# Designing a minibinder for a Frischella NUDIX domain-containing protein

The target is a NUDIX domain-containing protein from Frischella, possibly a single domain of it.

Target sequence: MQTNKKFRVAAVIENRYGEYLFMRENDDDYLILPGGEKENNEDYMETCKRELLEELGIHINELVFLGLIENFYILNNQKIEETLVIFKGYYHNQLTYHEDNIKREFFWINIHSHAKHFKIKPSNIVNFLIQQKNYMVYREKI

Starting binder sequence: MKEILTADDFVELLDQLKKRISEDEELVFSIETEKKGKKYIFTIKGQGKISDKILDLVGEILVEIVKKKLPDGFSFEVNTVNSKGEKRRVN

Computed backbone of the complex, before any changes:
Amino acid sequence: MQTNKKFRVAAVIENRYGEYLFMRENDDDYLILPGGEKENNEDYMETCKRELLEELGIHINELVFLGLIENFYILNNQKIEETLVIFKGYYHNQLTYHEDNIKREFFWINIHSHAKHFKIKPSNIVNFLIQQKNYMVYREKI
Amino acid sequence: MKEILTADDFVELLDQLKKRISEDEELVFSIETEKKGKKYIFTIKGQGKISDKILDLVGEILVEIVKKKLPDGFSFEVNTVNSKGEKRRVN
């Protein structure tokens, strides 16, 4: 079974109340962080900024590298090795952005009290945020 | 102030590390950076069951990455701290 490597970025956005931004795309039954795949002609910070503009219509000047999560899973009989590069930023205004052909709902969540009421992917992201330090998280086995 | 190490540098560190360890090795560590004048101090703190051997390897790789990025006139120091709190100088 051949391993397929993926490199993705995710943004952890905190508001003034200590809540974190998650989103649901279309009619999915789970929430995700804003983000996406890295393009060959950009670094990870540029990827993060591009995805925030595309998905949220916002610009955050002070994004800080937070760490890495490496996930191993099987999809369509392929082993996937995903490196998720995580940045943190702050945003305090209302999100009203609409992207054609994609329905996005935004949720500000207190991860210490309300996260358990939501199905969040990746499953370990809440624990990562609770333990939040500048550290490299390497491997999560399924 | 711009950090001397970027997300790309940490991805490179992970990539080099993975070439030297088995897929079964647990890897949980943090890297703290401090600047004192023209000196950068990096502290690699191991968590969980990460071995001293792997922490030393992380340190060696970080030294090589920092060497390539260090501004003229600057010096640097890399240290490890294992899960028992034992501190060791890498370079």

All structures and outcomes here are model predictions, and none has been checked by experiment.

## Q47A

Q: Binder loop residue Q47 has no consistent contact with the target. How does Q47A compare with the baseline, the best design so far, here the starting binder?

A: The two perform about equally in silico, so the baseline stays. Alanine makes no consistent contact either, suggesting that this side chain contributes little.

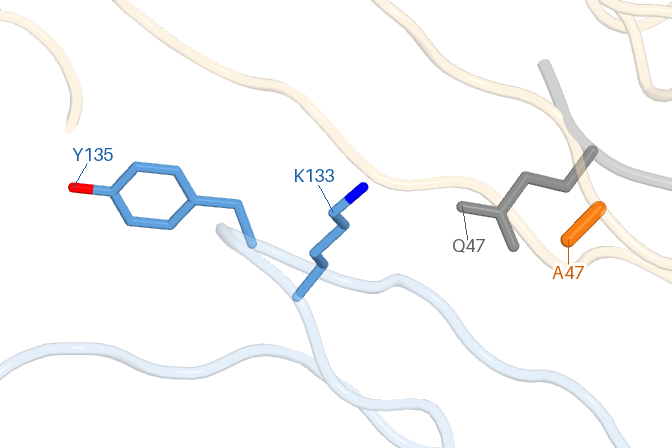
Q47A near target K133 and Y135, with the old side chain gray, the new one orange and target residues blue. Each close-up shows one of several predicted models, with close polar atoms joined by dashes; a bond that most other predictions lack is treated as absent in the text.

## S30T and Q47M

Q: S30, on the binder's first strand, grazes target N134, Y135 and M136, while Q47 has no regular partner. What do S30T and Q47M do together?

A: The mutant ties in silico and is not kept. T30 rests against target K133 and M136, M47 brushes Q131 and M136, and binder E32 gains a salt bridge to target K133. The extra contacts bring no evident advantage.

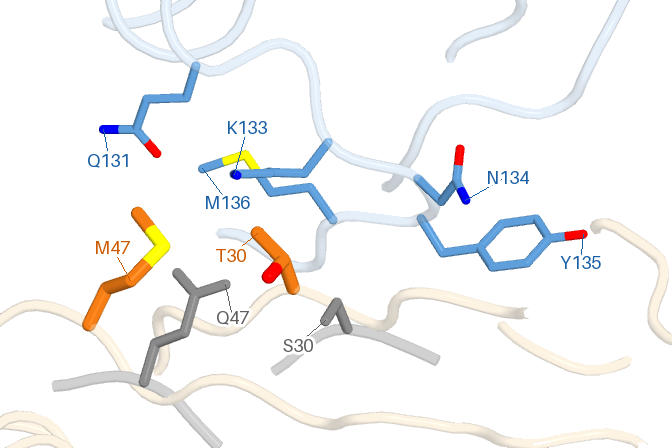
S30T and Q47M with target Q131, K133, N134, Y135 and M136.

## V28I and I31V

Q: On the same binder strand, V28 skims target M136, and I31 shares a backbone hydrogen bond with target N134. How does a mutant with V28I and I31V fare?

A: It outperforms in silico, and both changes enter the baseline. I28 packs against target Y138, while V31 only brushes N134 and Y135. Better hydrophobic coverage of the Y138 ring may help, though neither change is isolated.

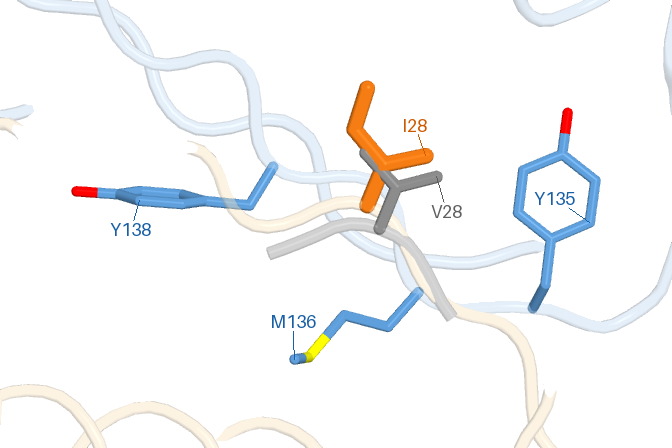
V28I with target Y135, M136 and Y138.

## L14I and E26K

Q: L14, in the binder's first helix, rests on target L68, and binder loop residue E26 grazes target E140. What follows from L14I with E26K?

A: This pair underperforms in silico and is dropped. I14 touches target L68, E70 and M136, and K26 skims Y138 and E140, but binder V11 loses target F7 and L68. Isoleucine's branching near the backbone may unsettle the helix, although the charge reversal could also matter.

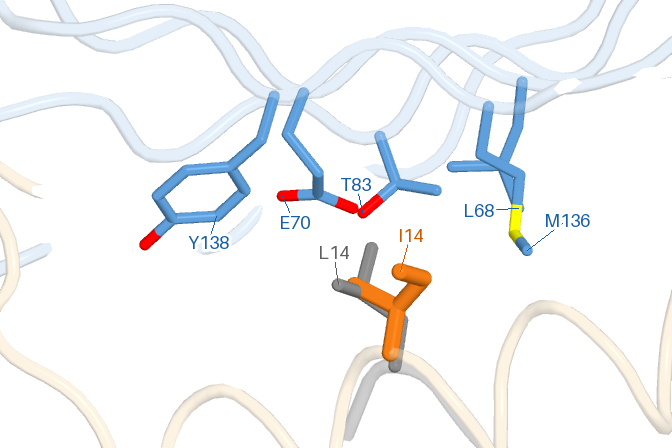
L14I with target L68, E70, T83, M136 and Y138.

## L27M

Q: Binder strand residue L27 lightly touches target V137, Y138 and R139. What is the effect of L27M?

A: Performance in silico is essentially unchanged, as is the baseline. M27 lies against target R139 and hydrogen-bonds with it backbone to backbone, while binder A7 loses target F87. The gain and loss may cancel.

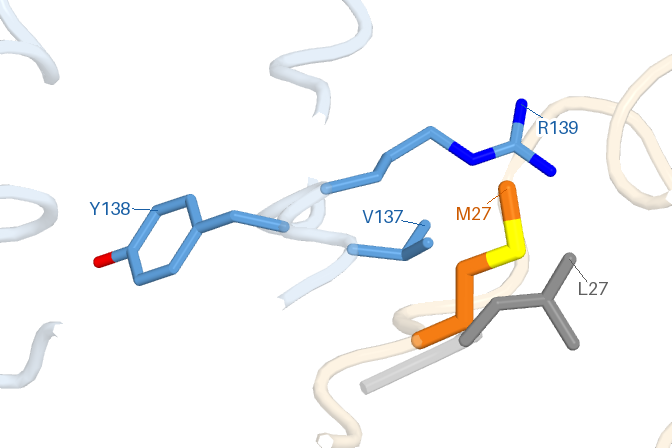
L27M with target V137, Y138 and R139.

## A7L and F29Y

Q: Binder helix residue A7 sits against target F65 and F87, and binder strand residue F29 pairs its backbone with target M136. How do A7L and F29Y fare?

A: Together they underperform in silico, and neither is kept. L7 adds target Y44 and V85, while Y29 pairs with and rests on V137. However, binder D8 and V11 lose target Y44, and V11 also loses F7. Leucine may wedge the helix away, though F29Y could contribute.

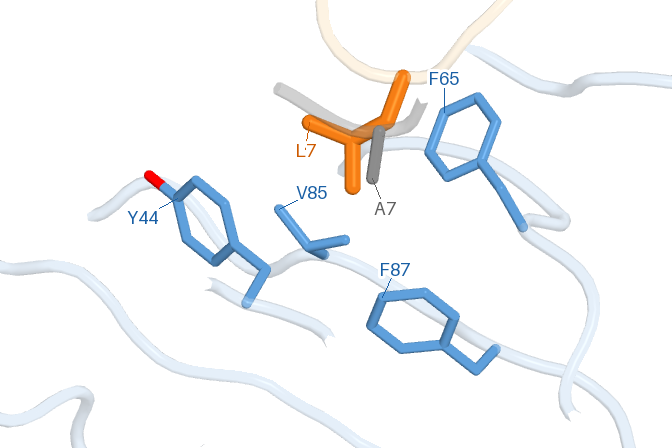
A7L with target Y44, F65, V85 and F87.

## D8N and L27P

Q: Binder helix residue D8 leans on target Y44, and binder L27 grazes target V137 through R139. What happens with D8N and L27P?

A: The mutant underperforms in silico, leaving the baseline in place. N8 keeps target Y44 and P27 touches R139, but binder A7 and V11 lose target F87 and F7, respectively. Proline lacks a backbone NH and suits strands poorly, so it is a plausible culprit, though D8N is not cleared.

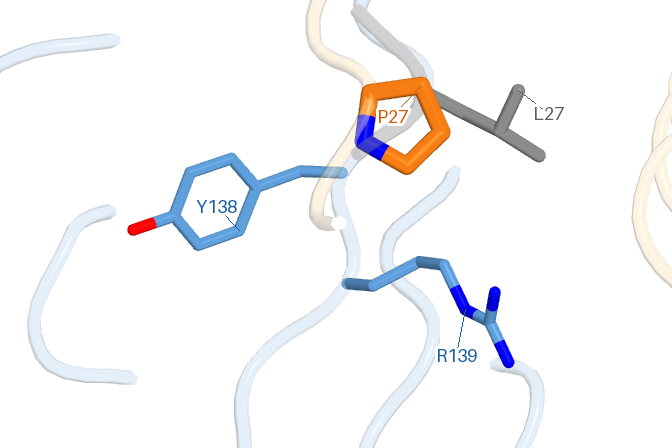
L27P with target Y138 and R139.

## A7I and E25D

Q: Binder A7 contacts target F65 and F87, whereas binder loop residue E25 has no lasting partner. What does combining A7I with E25D do?

A: The combination underperforms in silico and is discarded. I7 also reaches target Y44 and V85, and D25 brushes R139. Binder D8 and V11 lose target Y44, and binder L14 loses target L68. The resemblance to A7L suggests crowding at position 7, although both mutants carry a second change.

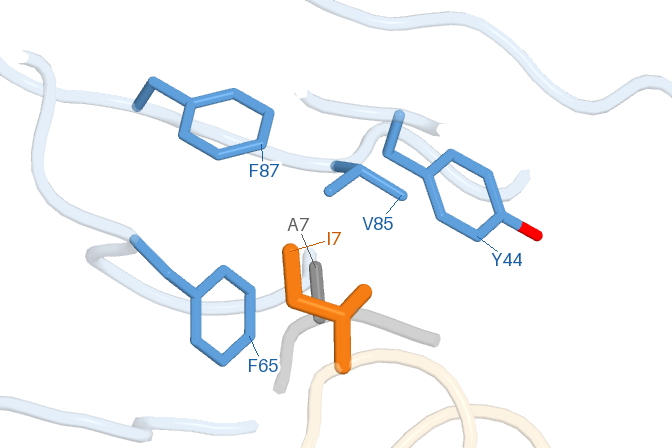
A7I with target Y44, F65, V85 and F87.

## T33I

Q: T33, on the binder's first strand, makes no sustained contact with the target. How does T33I compare?

A: It outperforms in silico and becomes the baseline. I33 packs against target Y135. Isoleucine retains threonine's strand-friendly branching and probably offers the aromatic ring a better nonpolar partner.

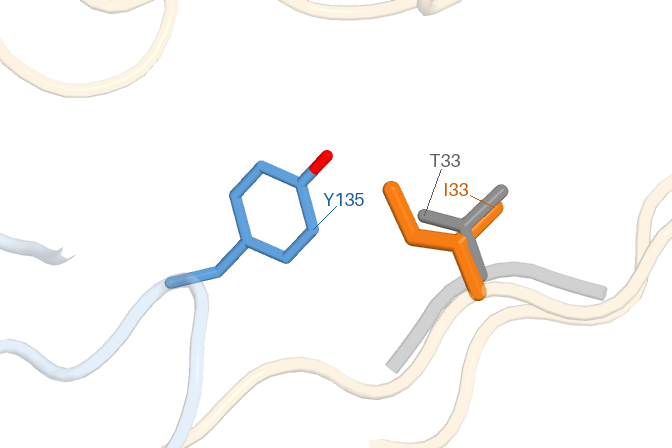
T33I with target Y135.

## L14F

Q: In this baseline, binder helix residue L14 touches target L68 and E70. What comes of L14F?

A: The mutant underperforms in silico, so leucine stays. F14 extends to target V137 and R139, but binder F10 and V11 lose target L68, and binder K18 no longer leans on target E70. The ring seems to gain its contacts at its neighbors' expense.

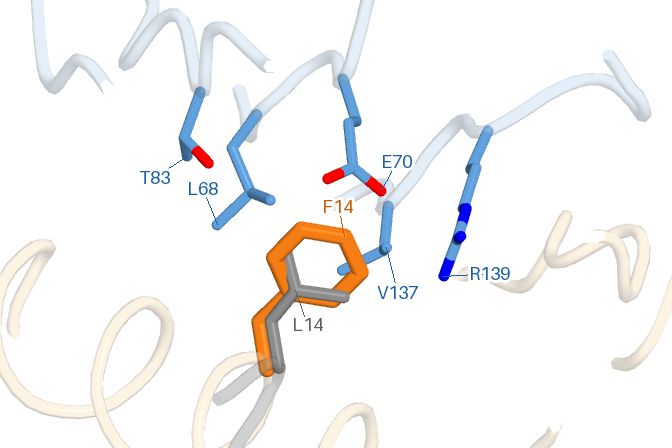
L14F with target L68, E70, T83, V137 and R139.

## E3D and I28V

Q: Binder loop residue E3 hydrogen-bonds to target Y135, and binder strand residue I28 rests on target Y138. How do E3D and I28V perform?

A: They underperform in silico and are not adopted. Both shorter side chains keep their partners, although binder L14 loses target E70. The contacts do not clearly explain the result, but it fits a preference for isoleucine at 28.

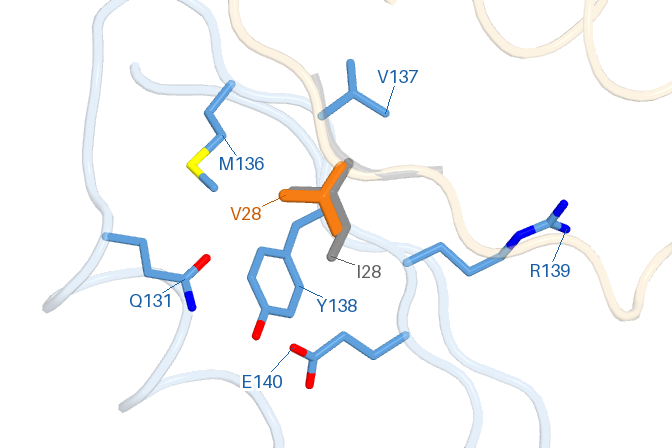
I28V with target Q131 and M136 through E140.

## K18H

Q: Binder helix residue K18 lies against target E70 and forms salt bridges with E70 and E81. What does K18H do?

A: Histidine underperforms in silico, and the baseline holds. H18 hydrogen-bonds to both target glutamates, but the salt bridges disappear. Being shorter and mostly uncharged, it probably complements this acidic patch less well than lysine.

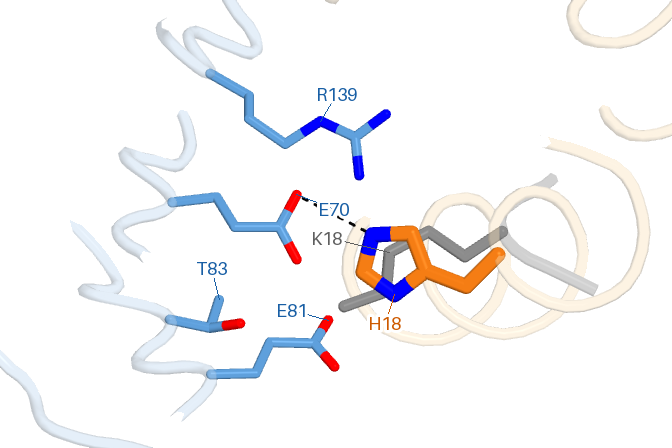
K18H with target E70, E81, T83 and R139.

## E3Y and E26Q

Q: In the binder's loops, E3 hydrogen-bonds to target Y135 and E26 rests against target K141. What is the result of E3Y with E26Q?

A: This mutant underperforms in silico and is set aside. Y3 merely skims target V64, and Q26 finds no stable partner. Losing either original contact could account for the decline.

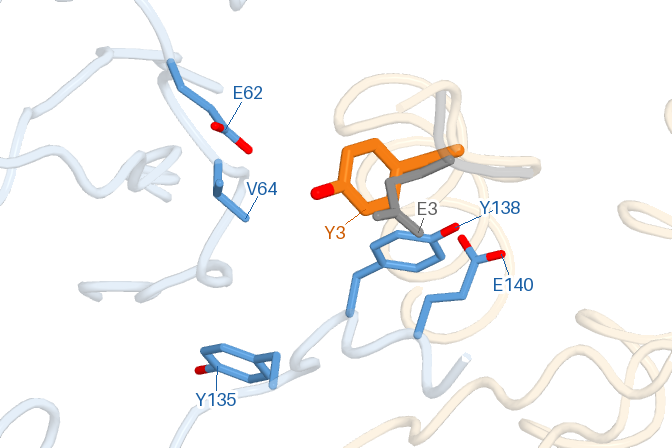
E3Y with target E62, V64, Y135, Y138 and E140.

## D24W

Q: Binder loop residue D24 is in slight contact with target K141 and I142. How does D24W fare?

A: It comes out roughly level in silico and is not carried forward. W24 spreads over target F72, R139, E140 and K141. Binder F10 and L14 gain target V137, but F10 and V11 lose L68, and binder K18 stops leaning on target E70. The mutant appears to trade some contacts for others.

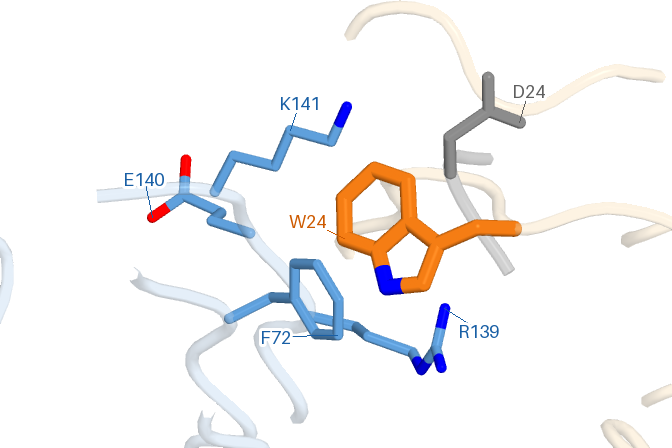
D24W with target F72, R139, E140 and K141, the old binder overlaid on the new pose.

## L14A and K18R

Q: Binder L14 touches target L68 and E70, while binder K18 makes salt bridges to target E70 and E81. What happens when the helix carries L14A and K18R?

A: The mutant underperforms in silico, and both changes are dropped. A14 keeps only target L68, which binder F10 and V11 lose. R18 retains the E81 bridge and touches F72, but loses E70 and approaches the target's positively charged K5. Thinner packing, charge repulsion or both may be responsible.

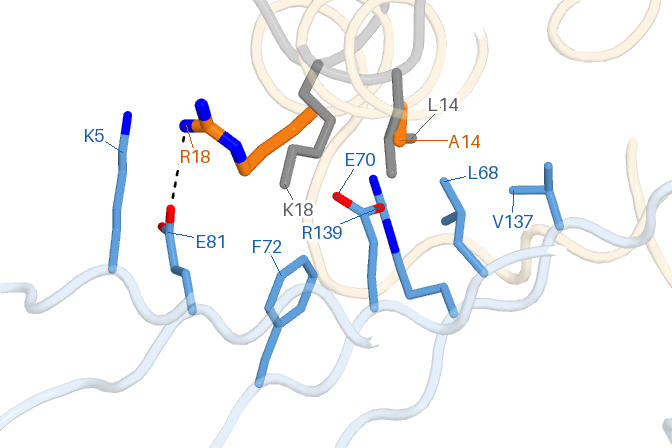
L14A and K18R with target K5, L68, E70, F72, E81, V137 and R139.

## I28A and S30M

Q: Along the binder strand, I28 rests on target Y138 and S30 on target K133. What do I28A and S30M do?

A: They underperform in silico by a wide margin and are rejected. A28 still touches target Y138, while M30 contacts Q131, N134 and M136 instead of K133. Alanine may cover the ring poorly and weaken the strand, or methionine may be too bulky; their effects cannot be separated.

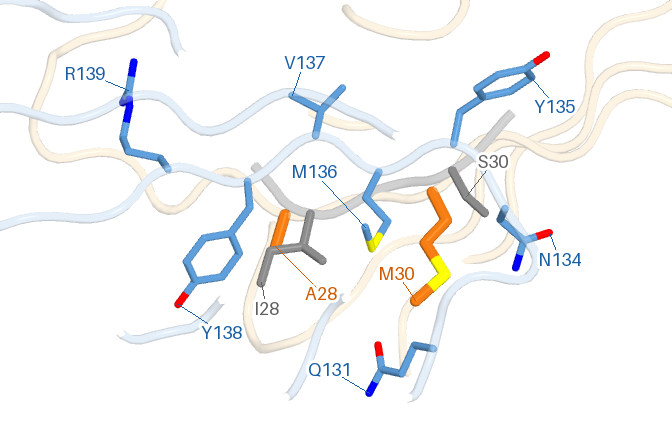
I28A and S30M with target Q131 and N134 through R139.

## D8E

Q: Binder helix residue D8 sits against target Y44. What is the effect of D8E?

A: The mutant outperforms in silico and becomes the baseline. E8 keeps the contact with target Y44 and adds a hydrogen bond to its backbone. Glutamate's longer reach and greater helix propensity may outweigh its closeness to the target's negatively charged D43.

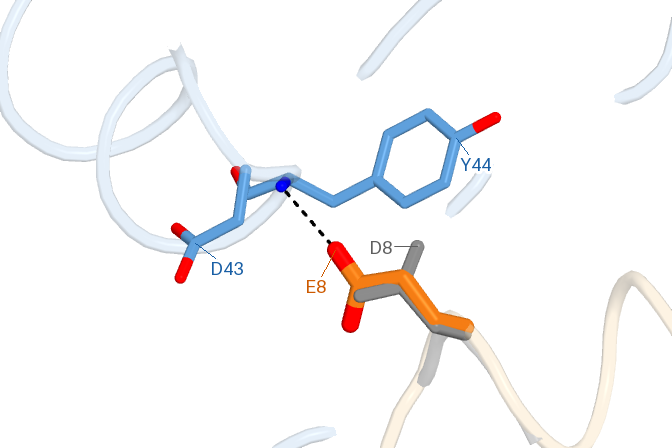
D8E with target D43 and Y44.

## F10Y

Q: Binder helix residue F10 packs against target F65, L68 and Y135. How does F10Y compare?

A: It underperforms heavily in silico, so phenylalanine stays. Y10 keeps the same partners, while binder V11 loses target F7. That alone hardly explains so large a drop; burying a polar hydroxyl in a hydrophobic patch may be the cost.

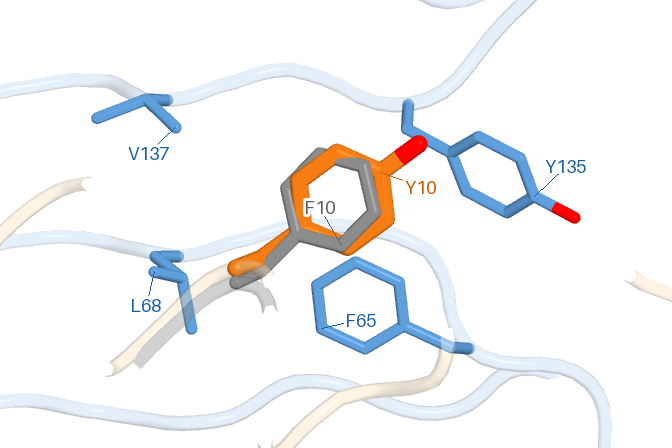
F10Y with target F65, L68, Y135 and V137.

## The final design

The best design combines D8E, V28I, I31V and T33I. It far outperforms the starting binder in silico, and its interface is predicted with confidence.

Final binder sequence: MKEILTAEDFVELLDQLKKRISEDEELIFSVEIEKKGKKYIFTIKGQGKISDKILDLVGEILVEIVKKKLPDGFSFEVNTVNSKGEKRRVN

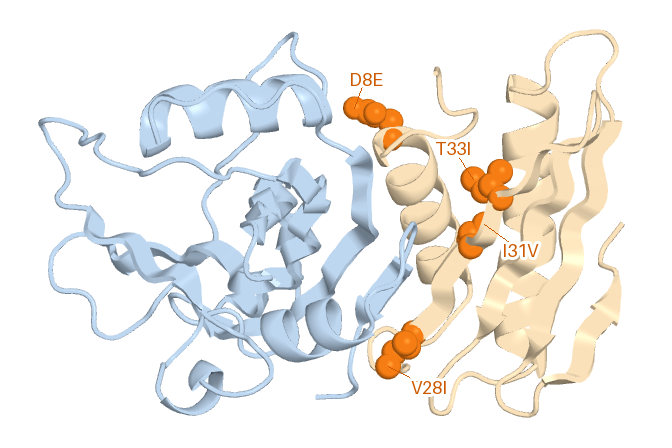
The final complex, with the target pale blue, the binder pale orange and side chains that differ from the start as orange spheres.

## What this target wants

The predictions favor a closely fitted helix on the target's hydrophobic patch of F7, Y44, F65, L68 and F87. On the binder, that means a small alanine at 7, phenylalanine at 10, valine at 11 and leucine at 14. At the patch's edges, they favor glutamate at 8 to reach target Y44's backbone and lysine at 18 to bridge target E70 and E81.

They also favor a strand in which binder L27, F29 and V31 pair through their backbones with target R139, V137 and Y135. Isoleucine at 33 covers target Y135, and isoleucine at 28, adopted alongside I31V, covers Y138. In the loops, binder E3 hydrogen-bonds to target Y135, and binder S22, E23 and E25 make backbone hydrogen bonds to target R139.

The clearest changes to avoid are F10Y, L14F and K18H. Larger residues at 7, smaller ones at 28, methionine at 30 and proline at 27 also look unfavorable, but only on evidence from paired changes. Binder positions 24 and 47 tolerate the changes tried without benefit. In these models, new contacts are worth little when they displace the helix's existing packing.